The binder covers a broad surface of its target, an XRE family transcriptional regulator from Campylobacterales. That surface takes in a helix near the target's C-terminus, the loop after it, and parts of several other helices and loops, including the N-terminal helix. The binder is a miniprotein of 63 residues with three helices.

Target sequence: MNKVELFDSALKYHKLTKKEFAQKSTISYDTVVGWKRNGSVPNFAFVLLKKIVFSQNPRAHQIQLKIEPIRLTDRLKKEIEVAFWGKNYEVSYIIKEVRRGNQTFIKPFFENIFYGDILKILPIKAIENLLPIIEQLFKEETALFWKNVVKMYREGGLNIA

Starting binder sequence: MLSFLPGYDKMSPEQRRRFRDFLKWFLRSFSPEDLKTFLINMALRNPDFTPEDAEELIKIVRD

Folding the sequences together gives this model.
């Protein structure tokens, strides 16, 4: 998606005409219309569009994308059991303690389980709530990975309920 | 260059590869319509997200 397509799609999605954008941004209408003809939208146009959209709706409606329900498969249960080898915990208890923020459970969970499988076991809101503990327990690059994952979900409009 | 990601310039080459693998896995889960919606949301919610970042994400999906 090029800059013109992205800008025009964002206007349409938020039900803004180019005339309304020109008025609210104080950019001439002829300039705004010319961006499509010239195939070039300046980056400041996106900055102004962001300001207009958020001023009209300070909470900025998150476009809700469907997220597949979390399903604990037998493979995932076995992976969790292996991650806690020698502890004889029930899988449901492990998940409960991780979600509660128990560092004793968080450390082996995030160390020994593949990140793609963690995303199938824990809802993203649980991971978001754990970020301060992840920052405390793990190396900077691991914590940065999870911060950026949560950021992508939030800013992409995925419902983190 | 994914300038909208905090600390991307501090990532090791291995960490950058892992995050790009995550992005490929994550973004390929979207329908074409949902991917468009995702990119619009990013552009409107992240002051550091640029149209160039959107093109980079699309390239990652197509890789």
């Amino acid at each position: 998606m090029n800059k013109v397509e992205l800008f025009d799609s964002a206007l349409k999605y938020h039900k803004l005409t180019k005339k309304e954008f020109a008025q609210k941004s104080t950019i001439s209408y002829d300039t705004v219309v010319g961006w499509k003809r010239n195939g070039s939208v300046p980056n400041f146009a996106f900055v102004l569009l962001k300001k207009i959209v958020f001023s009209q709706n300070p909470r900025a409606h998150q476009i809700q994308l469907k997220i597949e329900p979390i399903r604990l498969t037998d493979r995932l249960k076995k992976e969790i059991e292996v991650a806690f080898w020698g502890k004889n915990y029930e899988v449901s208890y492990i998940i409960k303690e991780v979600r509660r923020g128990n560092q004793t459970f968080i450390k082996p969970f995030f160390e020994n389980i593949f990140y793609g499988d963690i995303l199938k076991i824990l809802p993203i809101k649980a991971i978001e709530n754990l970020l301060p503990i992840i920052e405390q327990l793990f190396k900077e690059e691991t914590a940065l990975f999870w911060k950026n994952v949560v950021k992508m979900y939030r800013e992409g409009g995925l419902n983190i309920a | 260059m994914l300038s909208f990601l905090p600390g991307y310039d501090k990532m090791s080459p291995e960490q950058r590869r892992r995050f790009r693998d995550f992005l490929k896995w994550f973004l390929r889960s979207f329908s074409p319509e949902d991917l468009k919606t995702f990119l619009i949301n990013m552009a409107l919610r992240n002051p550091d997200f640029t149209p160039e970042d959107a093109e980079e994400l699309i390239k990652i999906v197509r890789d």

All structures here are models, and every effect on binding is a computed estimate that no experiment has checked. Each mutant carries changes to the binder and is compared with the parent, the best design up to that point.

## Mutant 1: F30E

F30E sends computed binding down. In the parent, binder F30 sits in the loop between helices 1 and 2, against target L65 and L158. A charged carboxylate is probably a poor partner for these leucines, but the mutant has no reliably modeled position on the target, so its contacts cannot be read. The starting design remains the parent.

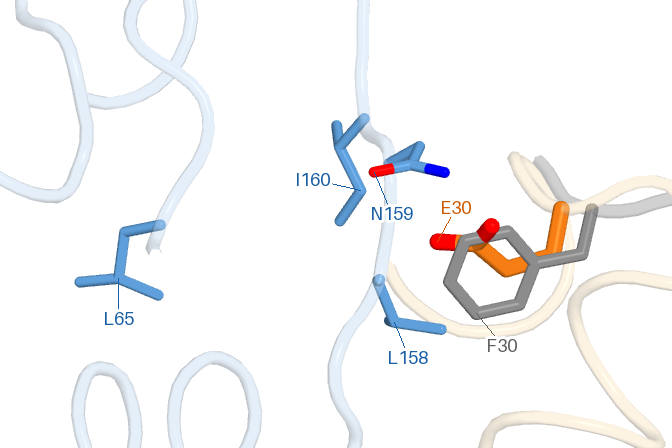
F30E near target L65 and L158, with the old side chain in gray, the new one in orange and target residues in blue. In every panel, a dashed line is a polar contact in that particular model; only those that persist from model to model count as bonds in the text.

## Mutant 2: P6L and K59R

With P6L and K59R, computed binding goes up. Binder position 6, in the N-terminal loop, keeps its backbone hydrogen bond to target N148 and its contact with K151, and the leucine now packs against N148 too. Binder position 59, in helix 3, has no lasting target contact as either residue. The added packing is the likelier cause, although the changes are not tested apart. Both pass into the new parent.

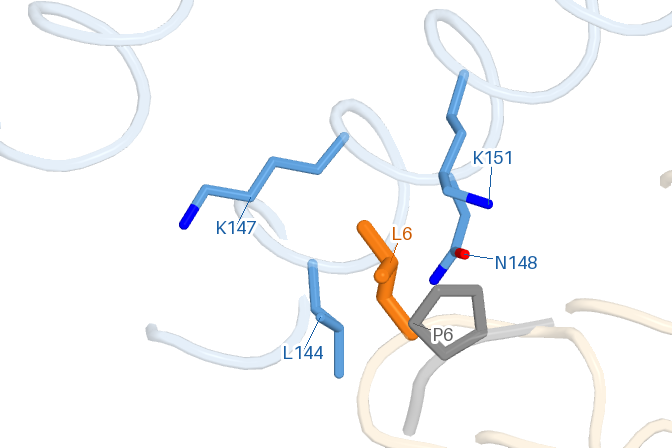
P6L beside target K147, N148 and K151.

## Mutant 3: F38M and R45K

Computed binding goes down when F38M and R45K are combined in helix 2. The ring of binder F38 reaches target L65, M152, G156 and L158, whereas methionine retains only G156. Lysine at binder position 45 stays against target E155 but gives up arginine's contact with H61. Either loss could matter, and neither change is kept.

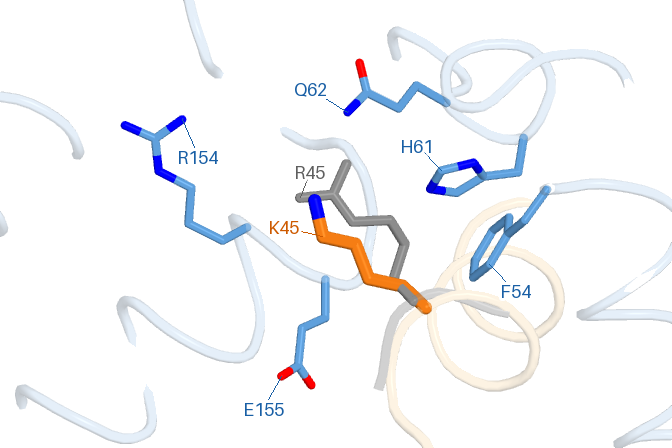
R45K with target H61, Q62 and E155.

## Mutant 4: F26L and F38Q

F26L with F38Q takes computed binding far down. In the parent, binder F26 in helix 1 lies on target M152, Y153 and L158, sharing a largely nonpolar patch with binder F38. Shrinking one ring and replacing the other with a polar amide plausibly undermines that cluster, though the model cannot place this mutant with any certainty. The parent stands.

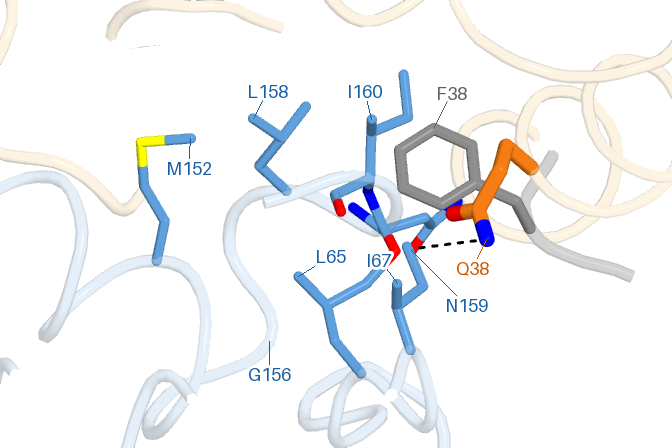
F38Q near target L65, M152, G156 and L158.

## Mutant 5: F30E

Made in the parent that carries L6 and R59, F30E brings computed binding down. The glutamate only grazes target K66, and the phenylalanine's contact with target L158 is gone. Binder T37 and F38 also come away from target L65, which suggests that the ring helps seat the adjoining helix. The change is discarded.

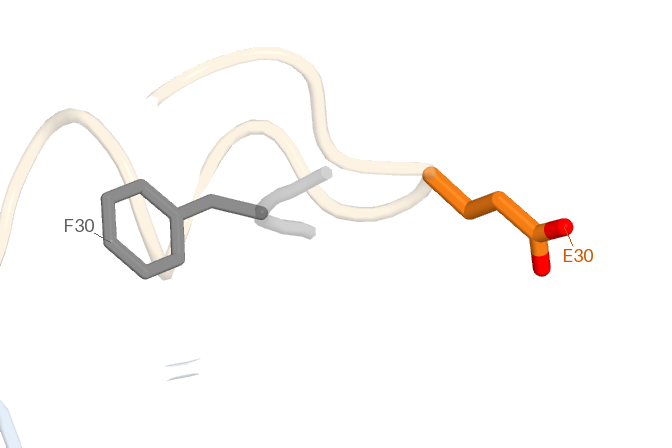
F30E, with the old binder laid onto the new pose and no target residue close enough to draw.

## Mutant 6: L6F and Q15G

Computed binding goes up with L6F and Q15G. Phenylalanine at binder position 6 preserves the contacts with target N148 and K151 and extends to K147, perhaps because a broad ring lies well along the hydrocarbon stems of lysines. Glycine in helix 1 gives up the hydrogen bond from binder Q15 to target E141, but binder S12 now bonds to that glutamate. The credit cannot be divided, and this double mutant becomes the parent.

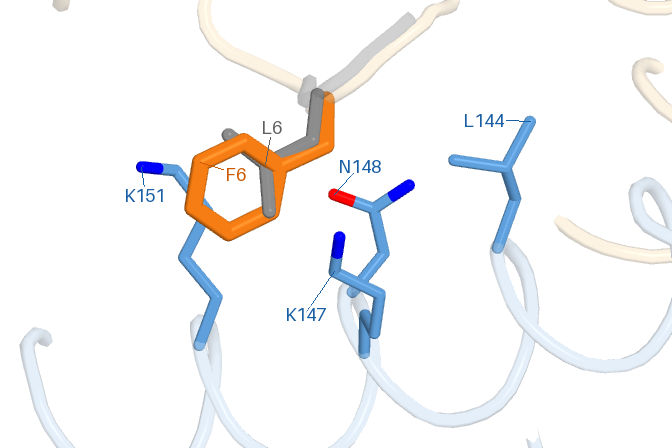
L6F alongside target K147, N148 and K151.

## Mutant 7: R18K and F38H

R18K and F38H leave computed binding about level. Lysine at binder position 18, in helix 1, holds arginine's contact with target F145 and adds Y115. Histidine at binder position 38 stays on target G156 and trades packing against L65 and M152 for a hydrogen bond to the M152 backbone. Gains and losses may cancel, and the parent is retained.

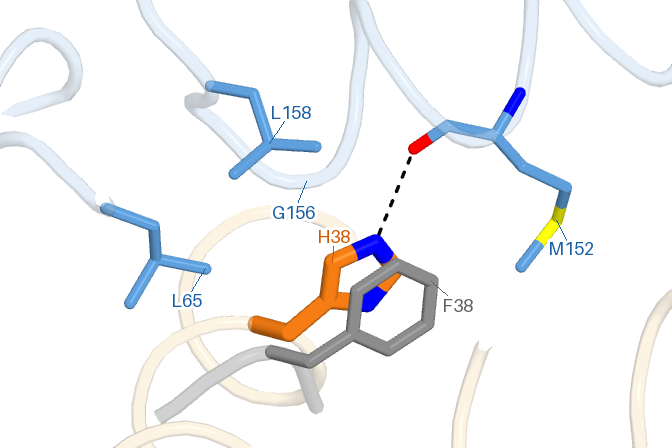
F38H with target L65, M152 and G156.

## Mutant 8: F19Y and F30Y

The pair F19Y and F30Y drives computed binding sharply down. Binder F19, in helix 1, rests on target F145, N148, V149 and M152; tyrosine forms a hydrogen bond to N148 but leaves V149 and M152. At binder position 30, tyrosine keeps target L158 and loses L65. The added hydroxyls may push the rings off their nonpolar partners, though which one costs more is unresolved. Both are dropped.

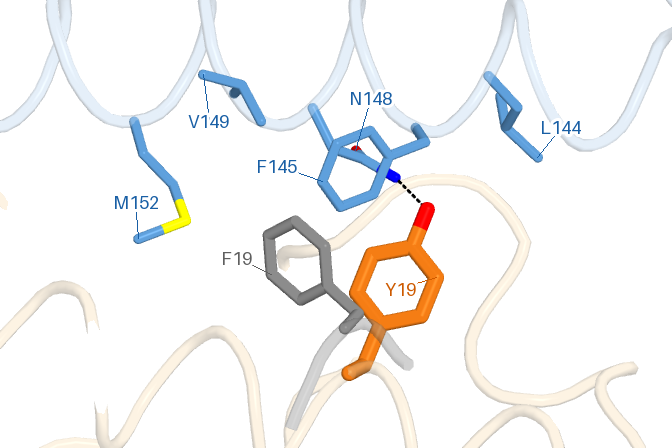
F19Y near target F145, N148, V149 and M152.

## Mutant 9: L5F and F6P

For L5F with F6P, computed binding goes down. Phenylalanine at binder position 5 adds target M152 to the existing N148 contact, while binder F4 and F19 lose touch with that methionine. Proline at binder position 6 keeps the backbone hydrogen bond but no longer packs against target K147 or N148. Moving the ring one place along the loop apparently fails to make up for this, and the parent is unchanged.

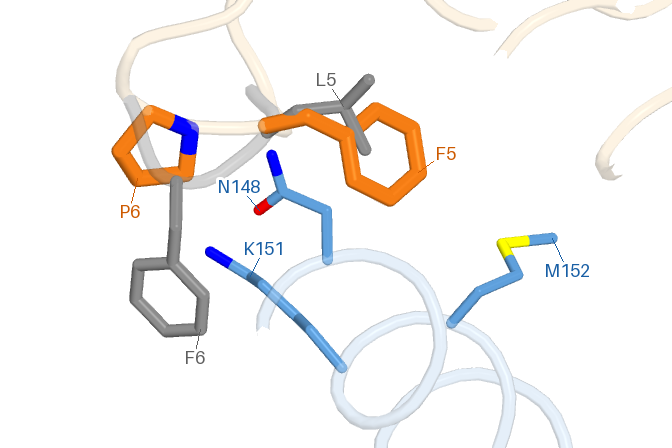
F6P and L5F by target N148, K151 and M152, with the old binder laid onto the new pose.

## Mutant 10: F19N

F19N makes computed binding go up. The binder surrenders the ring's packing on target F145, N148, V149 and M152 for a hydrogen bond to N148. Meanwhile binder L5 and F22 gain contact with target M152, and binder M11 with target E141. Tyrosine also bonded to N148, so the advantage may lie in a side chain small enough to let its neighbors settle in. This mutant is the new parent.

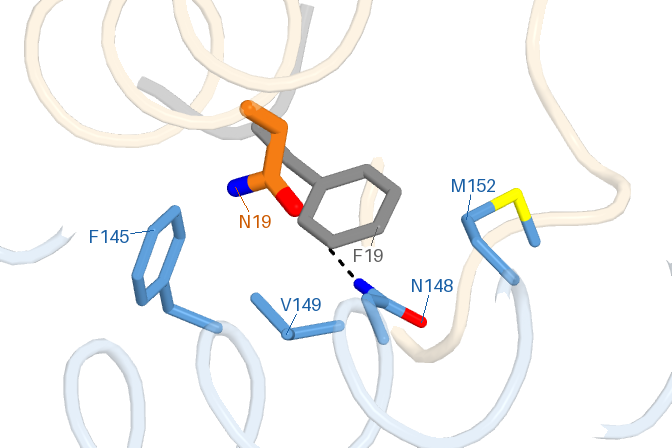
F19N with target F145, N148, V149 and M152.

## Mutant 11: R18Y and N46F

Together, R18Y and N46F send computed binding far down. Tyrosine at binder position 18 touches target Y115 as well as F145. In the loop after helix 2, binder N46 loses its hydrogen bond to target E155; the phenylalanine packs on K151 and E155, and its backbone bonds to target K50. Putting a ring against a carboxylate could be costly, but the contacts do not explain so large a fall. Neither change is adopted.

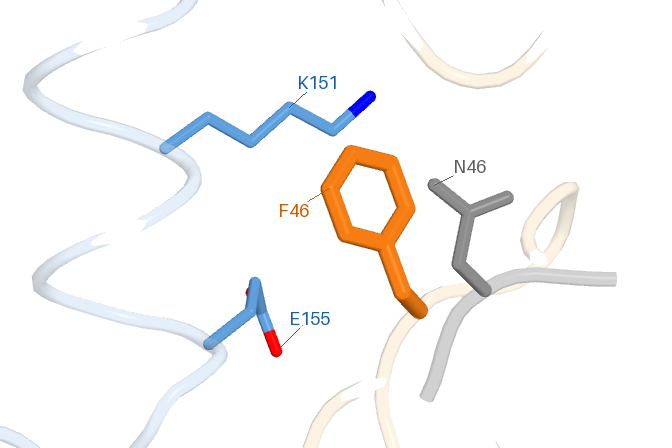
N46F beside target K151 and E155.

## Mutant 12: F6P and L44A

Computed binding goes down under F6P and L44A. Proline at binder position 6 retains only target K151, this time losing even the backbone hydrogen bond to N148. Binder L44, in helix 2, packs against target H14 and L49, while the short alanine merely brushes H14 and V53. Both changes remove nonpolar contact, so both may contribute. The parent stays.

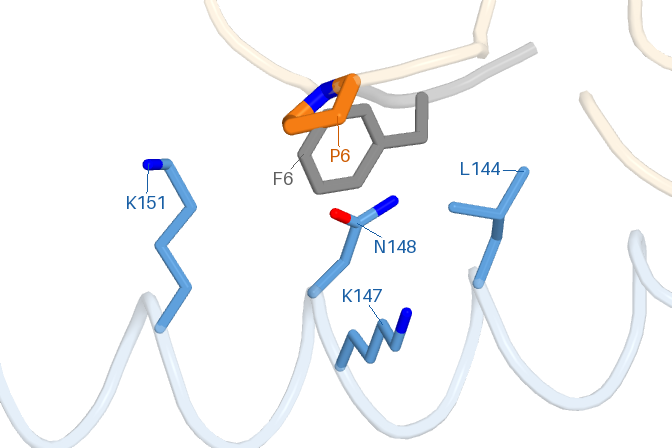
F6P near target K147, N148 and K151.

## Mutant 13: F6K and N41G

A large move down in computed binding follows F6K and N41G. Lysine at binder position 6 keeps the backbone bond to target N148 but shifts to L144, away from K147 and K151, whose like charges may repel it. Glycine at binder position 41 removes the hydrogen bond to the backbone of target G156 and may also loosen helix 2. The pair is set aside.

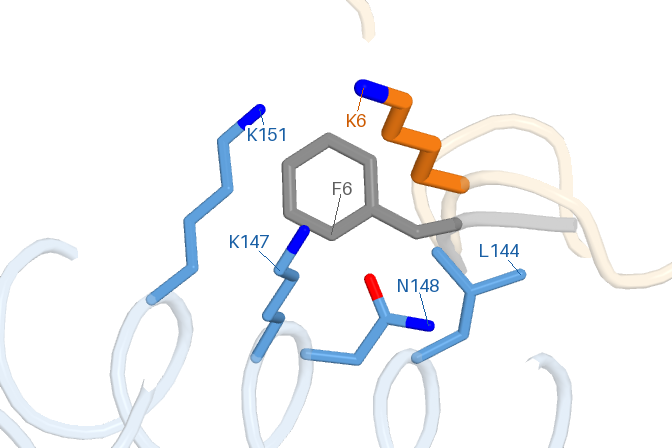
F6K with target L144, K147, N148 and K151.

## Mutant 14: L5H and N19H

With L5H and N19H, computed binding goes steeply down. Histidine at binder position 5 remains on target N148 but loses M152. At binder position 19, histidine packs against target F145 and N148 without asparagine's hydrogen bond. This fits a preference for a small polar residue there, although the loss at position 5 could equally be responsible. The parent carries on.

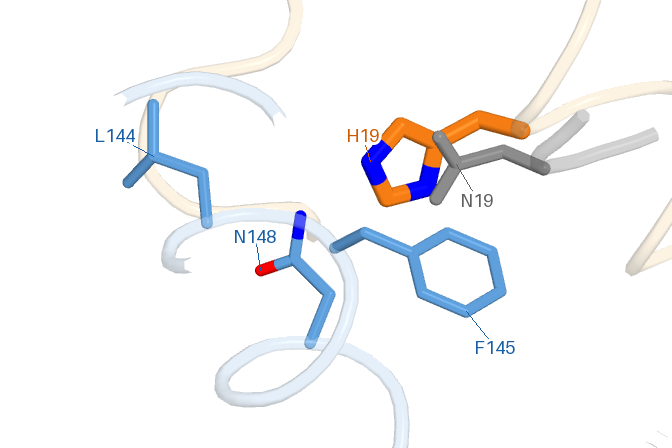
N19H next to target L144, F145 and N148.

## Mutant 15: F30T and R45Y

F30T and R45Y move computed binding down. Threonine at binder position 30 scarcely reaches target L65 and loses L158, as might be expected of a much shorter side chain. Tyrosine at binder position 45 lies on target F54 instead of E155, taking a positive charge away from that acidic residue. The effects cannot be separated, and neither change is retained.

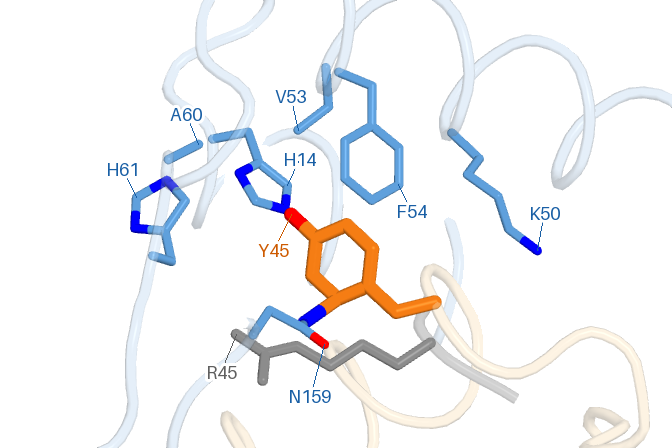
R45Y near target V53, F54 and H61.

## Mutant 16: F26N and L44F

Computed binding goes far down with F26N and L44F. Asparagine at binder position 26 keeps target L158 but loses M152 and Y153, and nearby binder W25 leaves target G116 and L119. Phenylalanine at binder position 44 stays on target H14 and exchanges L49 for K50, V53 and A60. Weaker anchoring of helix 1 is a plausible cause, though the larger residue at 44 may also shift the binder. Both changes are rejected.

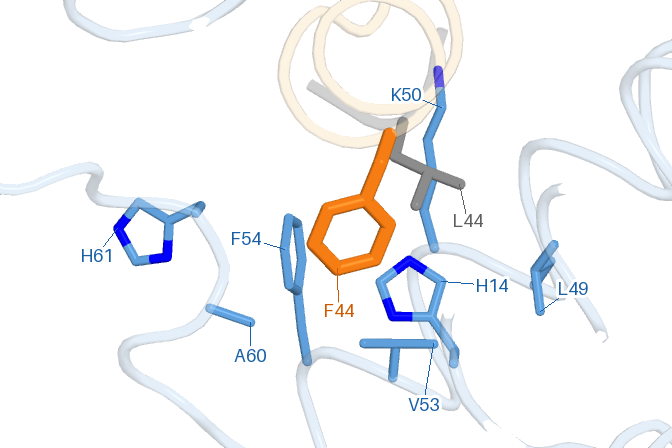
L44F among target H14, L49, K50, V53 and A60.

## Mutant 17: D21L

D21L leaves computed binding essentially unchanged. Binder position 21, in helix 1, only skims target Y115 as either aspartate or leucine, so the new hydrophobic side chain probably has little to bury itself against. The parent is kept.

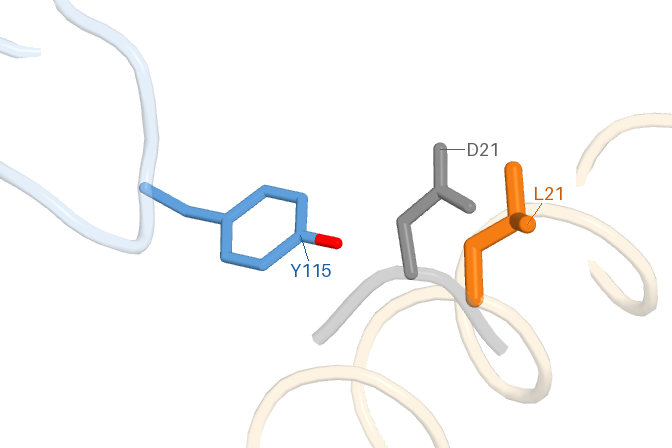
D21L beside target Y115.

## What the target asks of a binder

The best design is mutant 10, which differs from the start by P6F, Q15G, F19N and K59R. Its computed binding is far above that of the starting design, and its interface is predicted with confidence.

Final binder sequence: MLSFLFGYDKMSPEGRRRNRDFLKWFLRSFSPEDLKTFLINMALRNPDFTPEDAEELIRIVRD

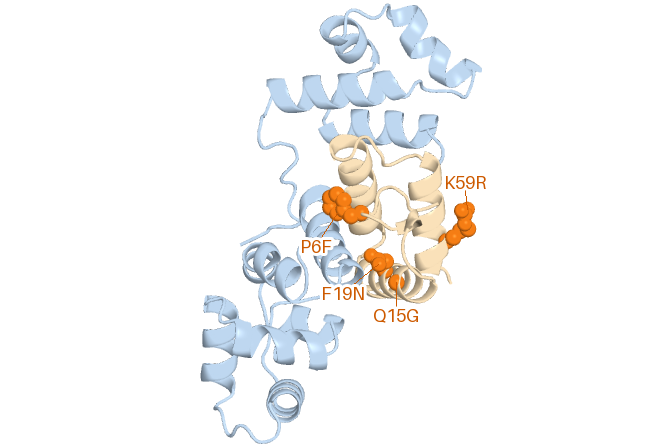
The whole final complex, with the target in pale blue, the binder in pale orange and the side chains that differ from the start as orange spheres.

The predictions favor a nonpolar core around target M152, L158 and L65, supplied by binder F22, F26, F30 and F38. The case for F30 is the most direct, since glutamate alone lowers computed binding in both backgrounds. F26 and F38 are replaced only in pairs of changes, and histidine at 38 is tolerated alongside R18K. Binder F22 and W25, never varied, extend the packing to target L119.

Along the target's helix from E141 to G156, the models favor a large hydrophobic residue at binder position 6, against target K147 and K151, and a small hydrogen-bonding one at 19, facing target N148. F19N is the only gain traced to a single change. With the caution due to paired changes, they also favor keeping binder N41 and N46 for hydrogen bonds to target G156 and E155, R45 beside target E155, and the leucines at binder positions 5 and 44.

The substitutions to avoid, on these predictions, are glutamate at binder position 30 and, less certainly, threonine or tyrosine there, smaller side chains at 26, proline or lysine at 6, and polar rings at 19. Added hydrophobicity at a marginal site such as position 21 brings no predicted benefit.